# Side chain by side chain: a minibinder for a Nitrosopumilus protein

The target is a glyoxalase/bleomycin resistance protein/dioxygenase from the archaeon Nitrosopumilus, possibly just one domain of it. The site spans several beta strands, their neighbouring loops and a helix.

Target sequence: MMIDEIEGMTVMVSDQQKALDFYTEKLGFESKLDTDVAGFRWIVVGPPNSKTVLSLADPVNVEKWSEKKSTKLDLKIGTPTGIWFFTKNIDETYHELQSKGVEITKPEKQVWGGIMCTVYDQDKNSFGLVGDSEQH

Starting minibinder, 74 residues: SRVLDAESRESVSNLLTVIRDADSRGVSAAPSLGQLEAFLAYSADARELVSAYREAEERGEDVRRVIAKFAARL

The predicted pose of the binder on its target:
């Protein structure tokens, strides 16, 4: 059987409620899960039409999970995530995010040919935002 | 429906909580179930629940029937 999809990634956050507010209110992500399960608060978000999701996890809870599982995750906060988001109009998205007070760099053409911003969340975790531009 | 042992009851109950939360939001539980499967205890009954949920969703069936079926086993 082939792997069918990337299910999701985990982003380490210092305050799950602050993160939920940022990702939903500022980035426009949909809350896919926010409930207590197995003694921990589980928060899952993602763009409304995306099948791939992000888990917003508290490193303390993740350490407790890994004691019971063989899975090990990088628990650092405020570092590059390696995750890239896509938008069909990067110039519009840049201006909207900037107007909401999101820390974001100007759209710039990259050496590999794409147009990208760097987006920072409430904890300074950073993401690439790539997209199409009518201006570039 | 048969009585589940304590571990299976806990696993099924946890997954039903996830499915109910997604239903209340009008979204699919499938991504959330996948995210949590690696980190939550699961049993054969929990895997059956996930499979039944995904089949119902694929067929466009009311997933609340899956909820009712597995809740009755608790």
């Amino acid at each position: 059987m082939m792997i069918d999809e990337i299910e999701g990634m985990t982003v380490m956050v210092s305050d799950q409620q602050k993160a939920l507010d940022f990702y939903t209110e500022k980035l426009g992500f949909e809350s896919k899960l926010d409930t207590d399960v197995a003694g921990f608060r589980w928060i899952v978000v993602g763009p409304p039409n995306s099948k791939t999701v992000l888990s917003l996890a508290d490193p303390v809870n993740v350490e407790k999970w890994s004691e019971k599982k063989s899975t090990k995750l990088d628990l650092k906060i405020g570092t590059p995530t390696g995750i890239w988001f896509f938008t069909k109009n990067i110039d519009e998205t840049y201006h909207e995010l900037q107007s909401k007070g999101v820390e974001i760099t100007k759209p710039e053409k990259q050496v590999w040919g794409g147009i990208m911003c760097t987006v920072y969340d409430q904890d300074k975790n950073s993401f690439g935002l790539v997209g199409d531009s009518e201006q570039h | 429906s048969r009585v589940l042992d304590a571990e299976s009851r806990e696993s099924v109950s946890n997954l039903l909580t996830v499915i109910r939360d997604a239903d209340s939001r009008g979204v699919s539980a499938a991504p959330s179930l996948g995210q949590l499967e690696a980190f939550l205890a699961y049993s054969a009954d929990a895997r059956e629940l996930v499979s039944a949920y995904r089949e119902a969703e694929e067929r466009g069936e009311d997933v609340r029937r899956v909820i009712a079926k597995f809740a009755a086993r608790l």

Nothing here is measured at the bench: both structures and outcomes are computed predictions. Each design applies script-chosen replacements to the best design so far. Replaced residues always belong to the binder, and the residues they touch belong to the target.

## Isoleucine for Asn14, asparagine for Gly34

The first design has isoleucine in place of Asn14, a first-helix residue resting on target Val37, and asparagine in place of Gly34, which grazes Glu7 from the second helix. Through these replacements, predicted affinity falls sharply.

No reliable bound arrangement emerges, so contacts cannot explain the loss. The starting design stays.

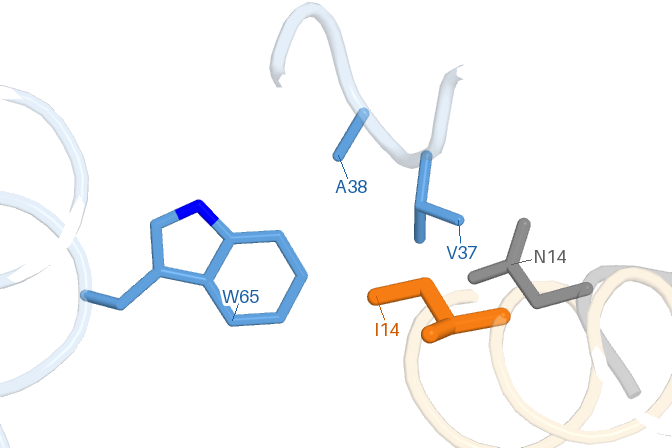
Isoleucine (orange) in place of Asn14 (gray), with target Val37, Ala38 and Trp65 (blue). Only one of the repeated predictions is pictured each time, with dashes for its possible hydrogen bonds; some don't hold up in repeat predictions, and the text doesn't count them.

## Isoleucine for Arg25, leucine for Ser32

First-helix Arg25 hydrogen-bonds to target Ser31 and the Asp34 backbone, while second-helix Ser32 lies against Leu33. Isoleucine in place of Arg25, with leucine in place of Ser32, seems to diminish predicted affinity.

The binder's placement is uncertain. Isoleucine's side chain cannot make arginine's hydrogen bonds, which may contribute.

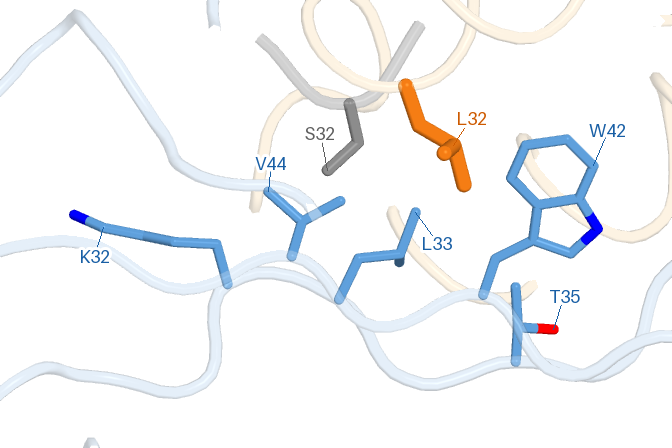
Leucine in place of Ser32, with target Leu33, Trp42 and Val44.

## Isoleucine for Asn14, tyrosine for Leu40

Asn14 and second-helix Leu40 both touch target Val37. With isoleucine in place of Asn14 and tyrosine in place of Leu40, the binder is predicted to fall far short of the best design so far.

It finds no convincing position. Ile14 features in both large losses, making it a suspect, though never alone.

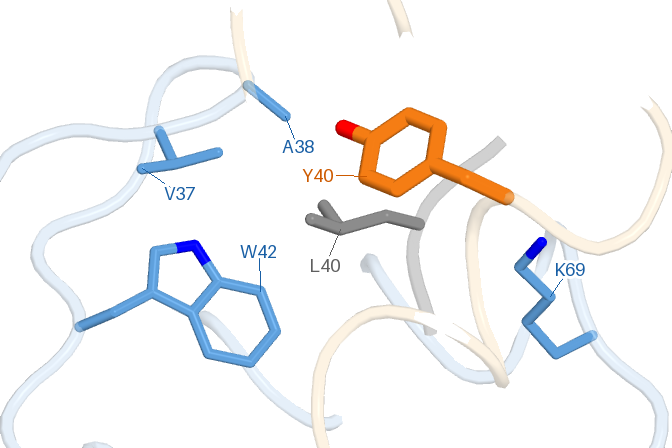
Tyrosine in place of Leu40, overlaid on the earlier pose, with target Val37 and Trp42.

## Glycine for Asn14, tryptophan for Val27

Here glycine is in place of Asn14, the neighbour of target Val37, and tryptophan in place of Val27, a loop residue against Glu30. The prediction classes this design as strongly affinity-lowering.

The complex is unresolved. Glycine might loosen the helix, or tryptophan might crowd the loop.

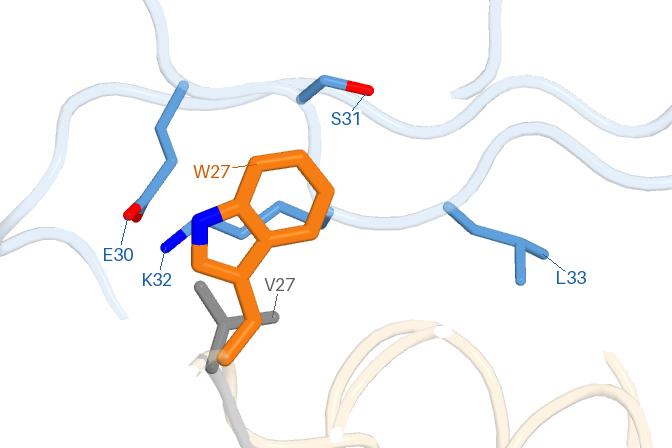
Tryptophan in place of Val27, overlaid on the earlier pose, with target Glu30 and Lys32.

## Glutamate for Gln35, methionine for Leu36, tryptophan for Ala38

The second helix takes glutamate in place of Gln35, which touches target Gly8 and Val53, methionine in place of Leu36, which meets Trp42, and tryptophan in place of Ala38, which has no lasting partner. In silico, the trio should raise affinity.

Glu35 lies against Trp42 and hydrogen-bonds to Ser55, Met36 retains Trp42, and Trp38 reaches Thr71 and Leu73. Target Leu33 trades contact with binder Ser32 for Arg25. The hydrogen bond and added nonpolar surface plausibly help, though the credit cannot be divided. All three replacements carry forward.

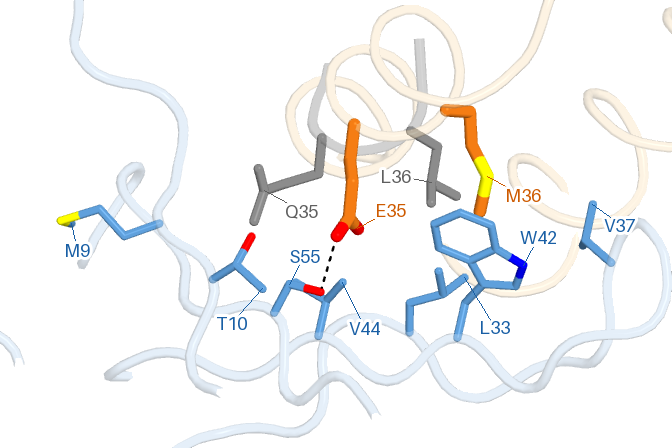
Glutamate and methionine in place of Gln35 and Leu36, with target Trp42 and Ser55.

## Lysine for Arg25, tyrosine for Arg54

Arg25 now engages the target strand from Ser31 to Asp34, and third-helix Arg54 forms a salt bridge with Glu7. The binder is modified with lysine in place of Arg25 and tyrosine in place of Arg54, and its computed affinity drops steeply.

No dependable pose results. Lysine keeps the charge but lacks arginine's broad hydrogen-bonding tip, and neutral tyrosine cannot form a salt bridge, so two anchors may weaken together.

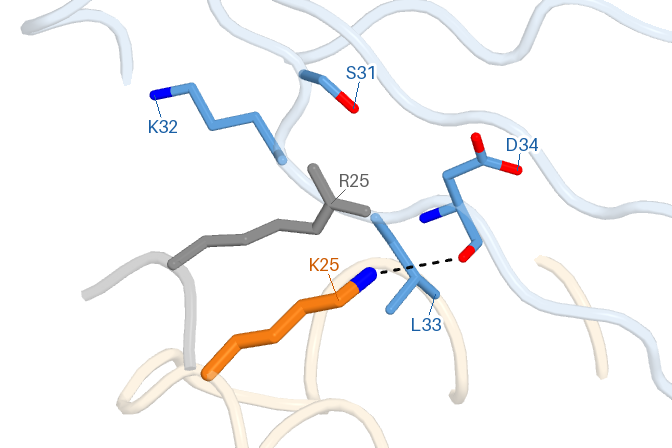
Lysine in place of Arg25, with target Ser31 through Asp34.

## Methionine for Arg25, tyrosine for Trp38

Methionine in place of Arg25 alters the same strand contact, while tyrosine in place of Trp38 shrinks the ring against target Thr71 and Leu73. The pair seems to reduce modelled affinity.

Met25 only brushes Leu33, which also loses binder Val18 and Asp21. New hydrogen bonds appear, including a backbone-mediated one between Tyr38 and target Lys69, but apparently cannot offset the looser hold on the strand.

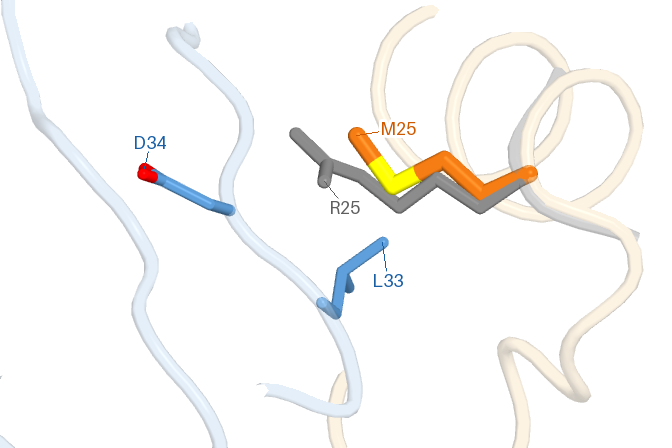
Methionine in place of Arg25, with the old binder overlaid on the new pose beside target Leu33 and Asp34.

## Lysine for Arg25, serine for Val27, tyrosine for Arg54

Lysine in place of Arg25 and tyrosine in place of Arg54 return at the strand and Glu7 contacts, joined by serine in place of Val27, now against target Lys32. With these installed, the binder is expected to underperform the best design so far.

Ser27 hydrogen-bonds to the Lys32 backbone, but Lys25 lies along the strand without arginine's hydrogen bonds, and Tyr54 leaves Glu7. Those missing polar links probably outweigh the gains.

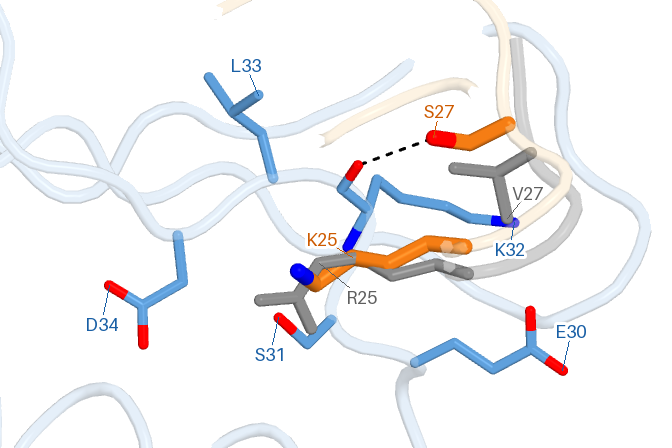
Lysine and serine in place of Arg25 and Val27, with target Glu30 through Asp34.

## Tryptophan for Phe39, arginine for Glu58

This design has tryptophan in place of second-helix Phe39, which sits among target Trp42, Trp65 and Leu73, and arginine in place of third-helix Glu58, which has no stable contact. It registers as affinity-enhancing in the prediction.

Trp39 keeps those partners and adds Val62, Ser66 and Lys69, while Arg58 stays unengaged. The larger ring likely fills the space between the target's strand and helix better, although a charge effect from Arg58 remains possible. Both are kept.

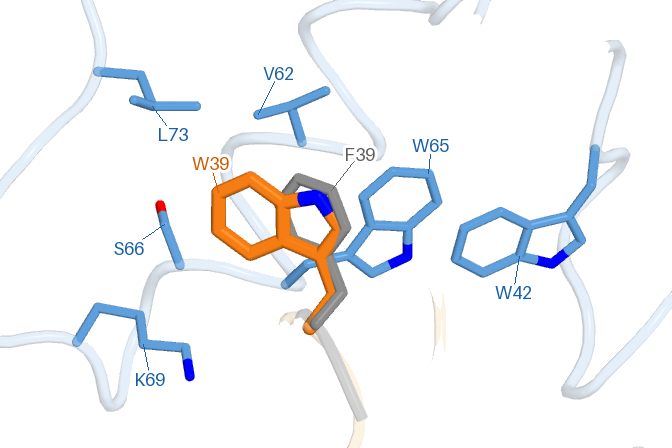
Tryptophan in place of Phe39, with target Trp42, Val62, Trp65 and Leu73.

## Aspartate for Asn14, glycine for Ala41

Next come aspartate in place of Asn14, beside target Val37, and glycine in place of Ala41, a loop residue with no steady partner. By computation, they should raise affinity.

Asp14 still touches Val37 and Gly41 gains nothing, so the contacts leave the improvement unexplained. Both replacements carry forward.

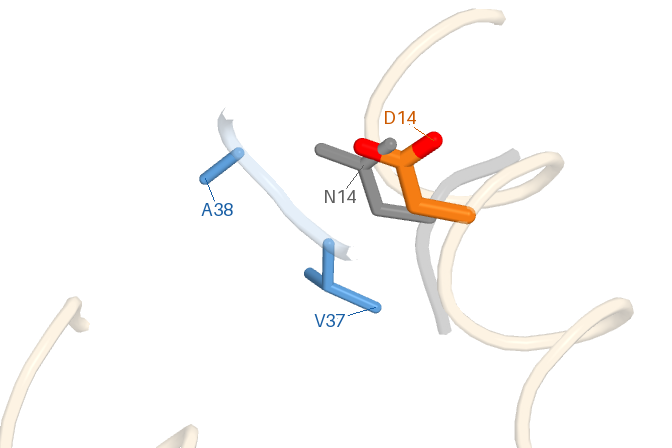
Aspartate in place of Asn14, with target Val37 and Ala38.

## Tyrosine for Val27, histidine for Glu35

Val27 leans on target Lys32, and Glu35 engages Trp42 and Ser55. Through tyrosine in place of Val27 and histidine in place of Glu35, predicted affinity falls.

Tyr27 adds Glu30, and His35 preserves both the Trp42 contact and the Ser55 hydrogen bond. No lost contact accounts for the decline, though glutamate's charge or shape may matter.

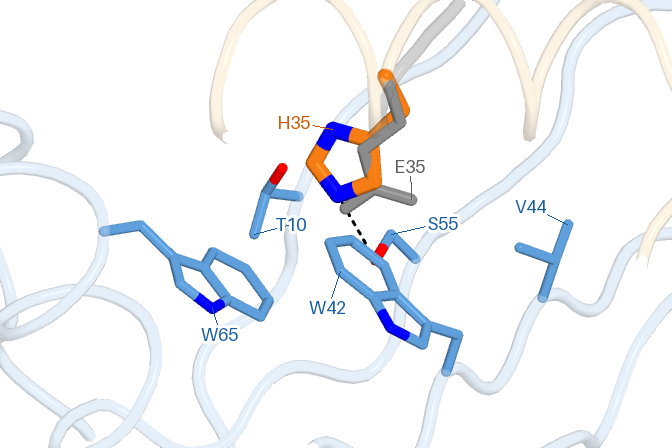
Histidine in place of Glu35, with target Trp42 and Ser55.

## Tyrosine for Arg25, alanine for Glu35

Arg25 hydrogen-bonds to target Ser31, as Glu35 does to Ser55. Tyrosine in place of Arg25, with alanine in place of Glu35, seems to diminish computed affinity greatly.

The binder cannot be placed with confidence, perhaps because both helices give up a polar anchor at once.

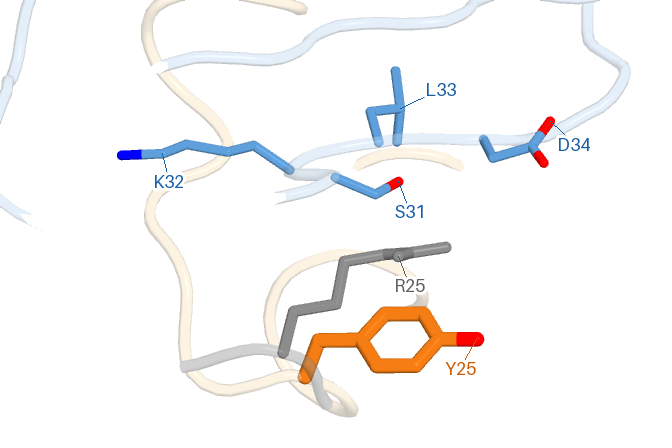
Tyrosine in place of Arg25, with target Ser31 through Asp34.

## Isoleucine for Val18, lysine for Arg54

First-helix Val18 touches target Leu33, and Arg54 pairs with Glu7. With isoleucine in place of Val18 and lysine in place of Arg54, the modelled binder appears to trail the best design so far by a wide margin.

Ile18 keeps Leu33 and adds Val37, but Lys54 loses the salt bridge despite its positive charge. Arginine's reach may be needed, or isoleucine's extra bulk may fit poorly.

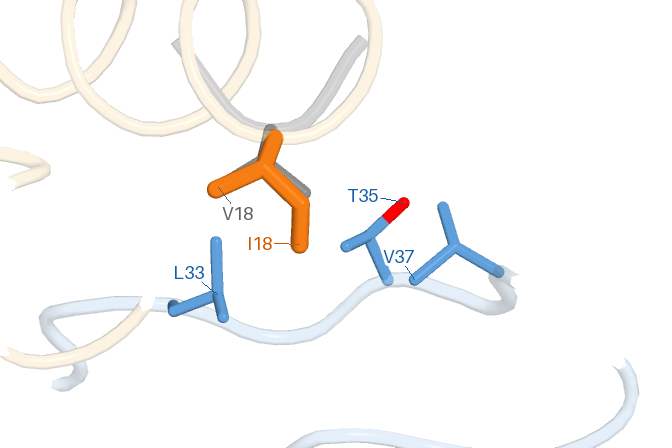
Isoleucine in place of Val18, with target Leu33, Thr35 and Val37.

## Glutamate for Asp21, alanine for Glu35

Glutamate in place of Asp21 lengthens a first-helix side chain that touches target Leu33 and hydrogen-bonds to the Asp34 backbone. Alanine in place of Glu35 shortens the partner of Trp42 and Ser55. The prediction marks the pair as strongly affinity-lowering.

Glu21 keeps its hydrogen bond, whereas Ala35 loses Ser55 and scarcely reaches Trp42. Binder Trp39 also slips from Lys69. Alanine looks the likelier cause.

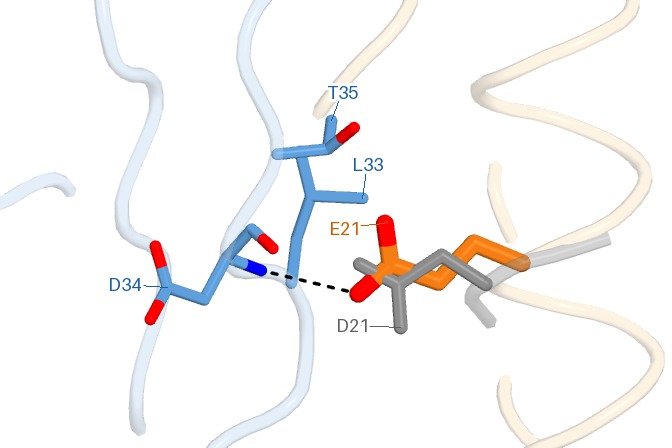
Glutamate in place of Asp21, with target Leu33, Asp34 and Thr35.

## Histidine for Pro31, aspartate for Trp38

Second-helix Pro31 rests on target Glu7 and Val53, while Trp38 now has a backbone hydrogen bond with Lys69. In silico, histidine in place of Pro31 and aspartate in place of Trp38 should lower affinity substantially.

There is no trustworthy complex to inspect. Losing proline's rigid ring could hurt, as could aspartate's poor fit within a helix.

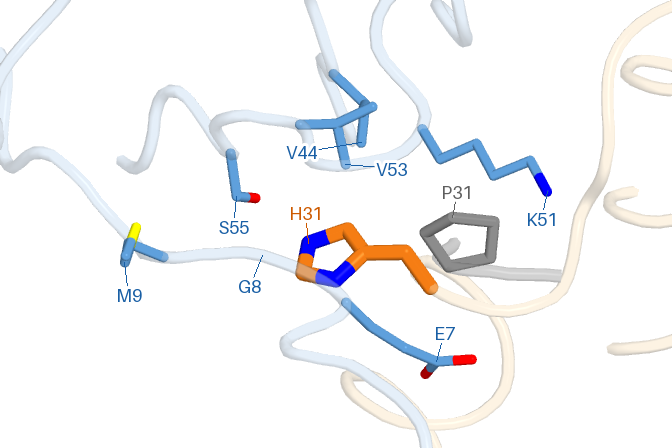
Histidine in place of Pro31, with target Glu7 and Val53.

## Asparagine for Thr17, serine for Arg25, valine for Trp39

This design carries asparagine in place of first-helix Thr17, which skims target Thr35, serine in place of Arg25, which holds Ser31, and valine in place of Trp39, which nestles by Trp42 and Trp65. Through these changes, expected affinity plunges.

No clear pose remains. Serine and valine are probably too short to stand in for such well-connected side chains.

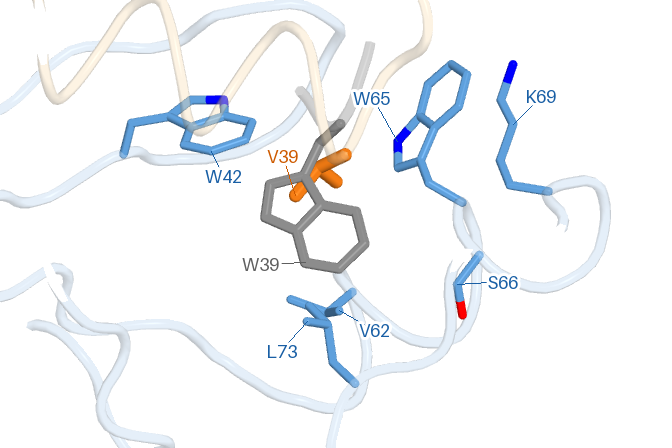
Valine in place of Trp39, with target Trp42, Trp65 and Leu73.

## Histidine for Asp14, leucine for Met36

Asp14 touches target Val37, and Met36 spans Val37 and Trp42. Histidine in place of Asp14, with leucine in place of Met36, seems to leave predicted affinity about intact.

His14 keeps Val37 and adds Ala38, while Leu36 covers the same partners as methionine. Both positions appear to allow some latitude, but neither replacement is adopted.

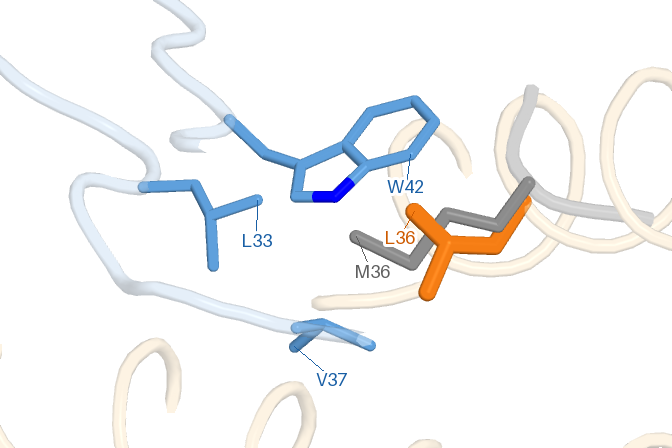
Leucine in place of Met36, with target Leu33, Val37 and Trp42.

## Tyrosine for Asp21, asparagine for Gly34, tyrosine for Arg54

Asp21 holds the target's Asp34 backbone, Gly34 grazes Glu7, and Arg54 pairs with that glutamate. With tyrosine in place of both Asp21 and Arg54, and asparagine in place of Gly34, the binder is predicted to lag far behind the best design so far.

Tyr21 hydrogen-bonds to Ser31 instead, while binder Arg25 loses a hydrogen bond to that serine and its packing against Lys32 and Leu33. Asn34 hydrogen-bonds to Glu7, but the salt bridge disappears. Bulky Tyr21 may be displacing a more valuable neighbour.

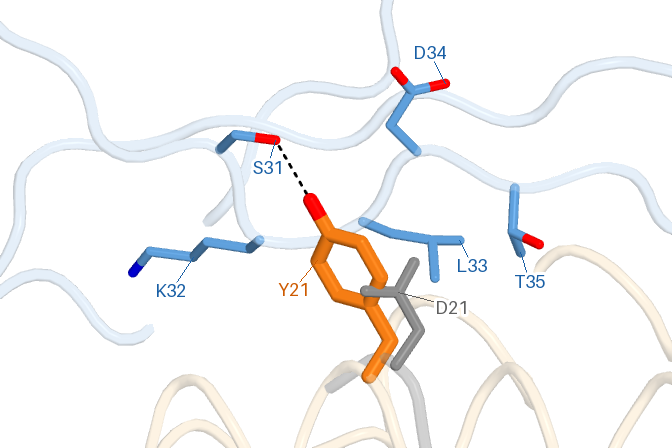
Tyrosine in place of Asp21, with target Ser31 through Thr35.

## Glutamate for Ala30 and Ser32, serine for Glu35

On the second helix, Ala30 lightly touches target Glu7, Ser32 brushes Leu33 and Val44, and Glu35 engages Trp42 and Ser55. The design with glutamate in place of both Ala30 and Ser32, and serine in place of Glu35, is computed to be severely affinity-lowering.

Its placement is unreliable. The new negative charges may sit badly near acidic Glu7 and nonpolar Leu33, and serine may not reach Ser55.

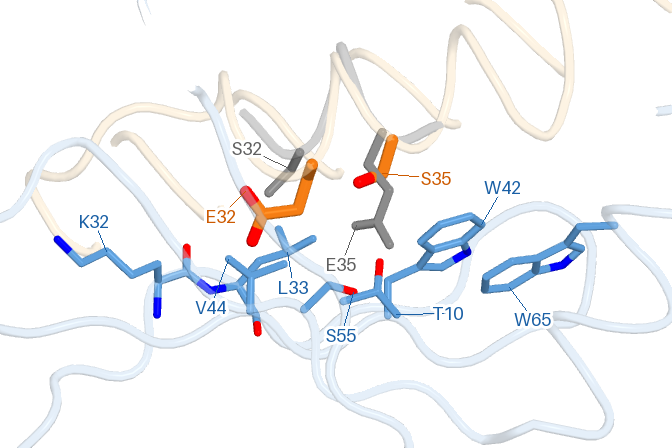
Serine and glutamate in place of Glu35 and Ser32, overlaid on the earlier pose, with target Leu33, Trp42 and Ser55.

## The final design

The best design overall is the one that introduces Asp14 and Gly41, inheriting Glu35, Met36, Trp38, Trp39 and Arg58. It is predicted to bind far better than the start, with a confidently modelled interface.

Final sequence: SRVLDAESRESVSDLLTVIRDADSRGVSAAPSLGEMEWWLGYSADARELVSAYREAERRGEDVRRVIAKFAARL

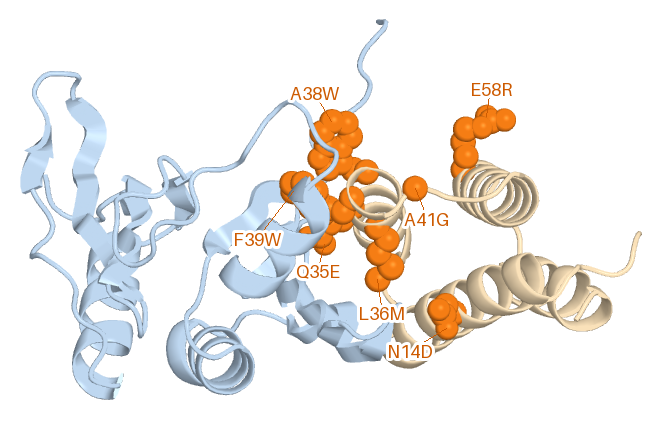
The final complex, with the target pale blue, the binder pale orange and side chains that differ from the start as orange spheres.

## What this target wants

Because the replacements come in groups, preferences at single positions are inferences. On the binder's first helix, the predictions favor arginine at 25 and aspartate at 21, hydrogen-bonding to target Ser31 and the Asp34 backbone, with compact Val18 against Leu33. Position 14, beside target Val37, does best with a polar residue such as aspartate or histidine.

On the second helix, they favor a large aromatic at 39, ideally tryptophan, among target Trp42, Trp65 and Leu73. Glutamate at 35 reaches target Ser55, while methionine or leucine at 36 and leucine at 40 cover Trp42. Binder Pro31 and Trp38 line the edges, and third-helix Arg54 supplies the salt bridge to target Glu7.

The predictions disfavor replacing binder Arg25 or Arg54, even with lysine, and shrinking positions 35 or 39. Designs with isoleucine or glycine at 14, bulky rings at 21 or 27, or new acids at 30, 32 or 38 also fare poorly. Extra contacts seem to count for little when an existing anchor is the price.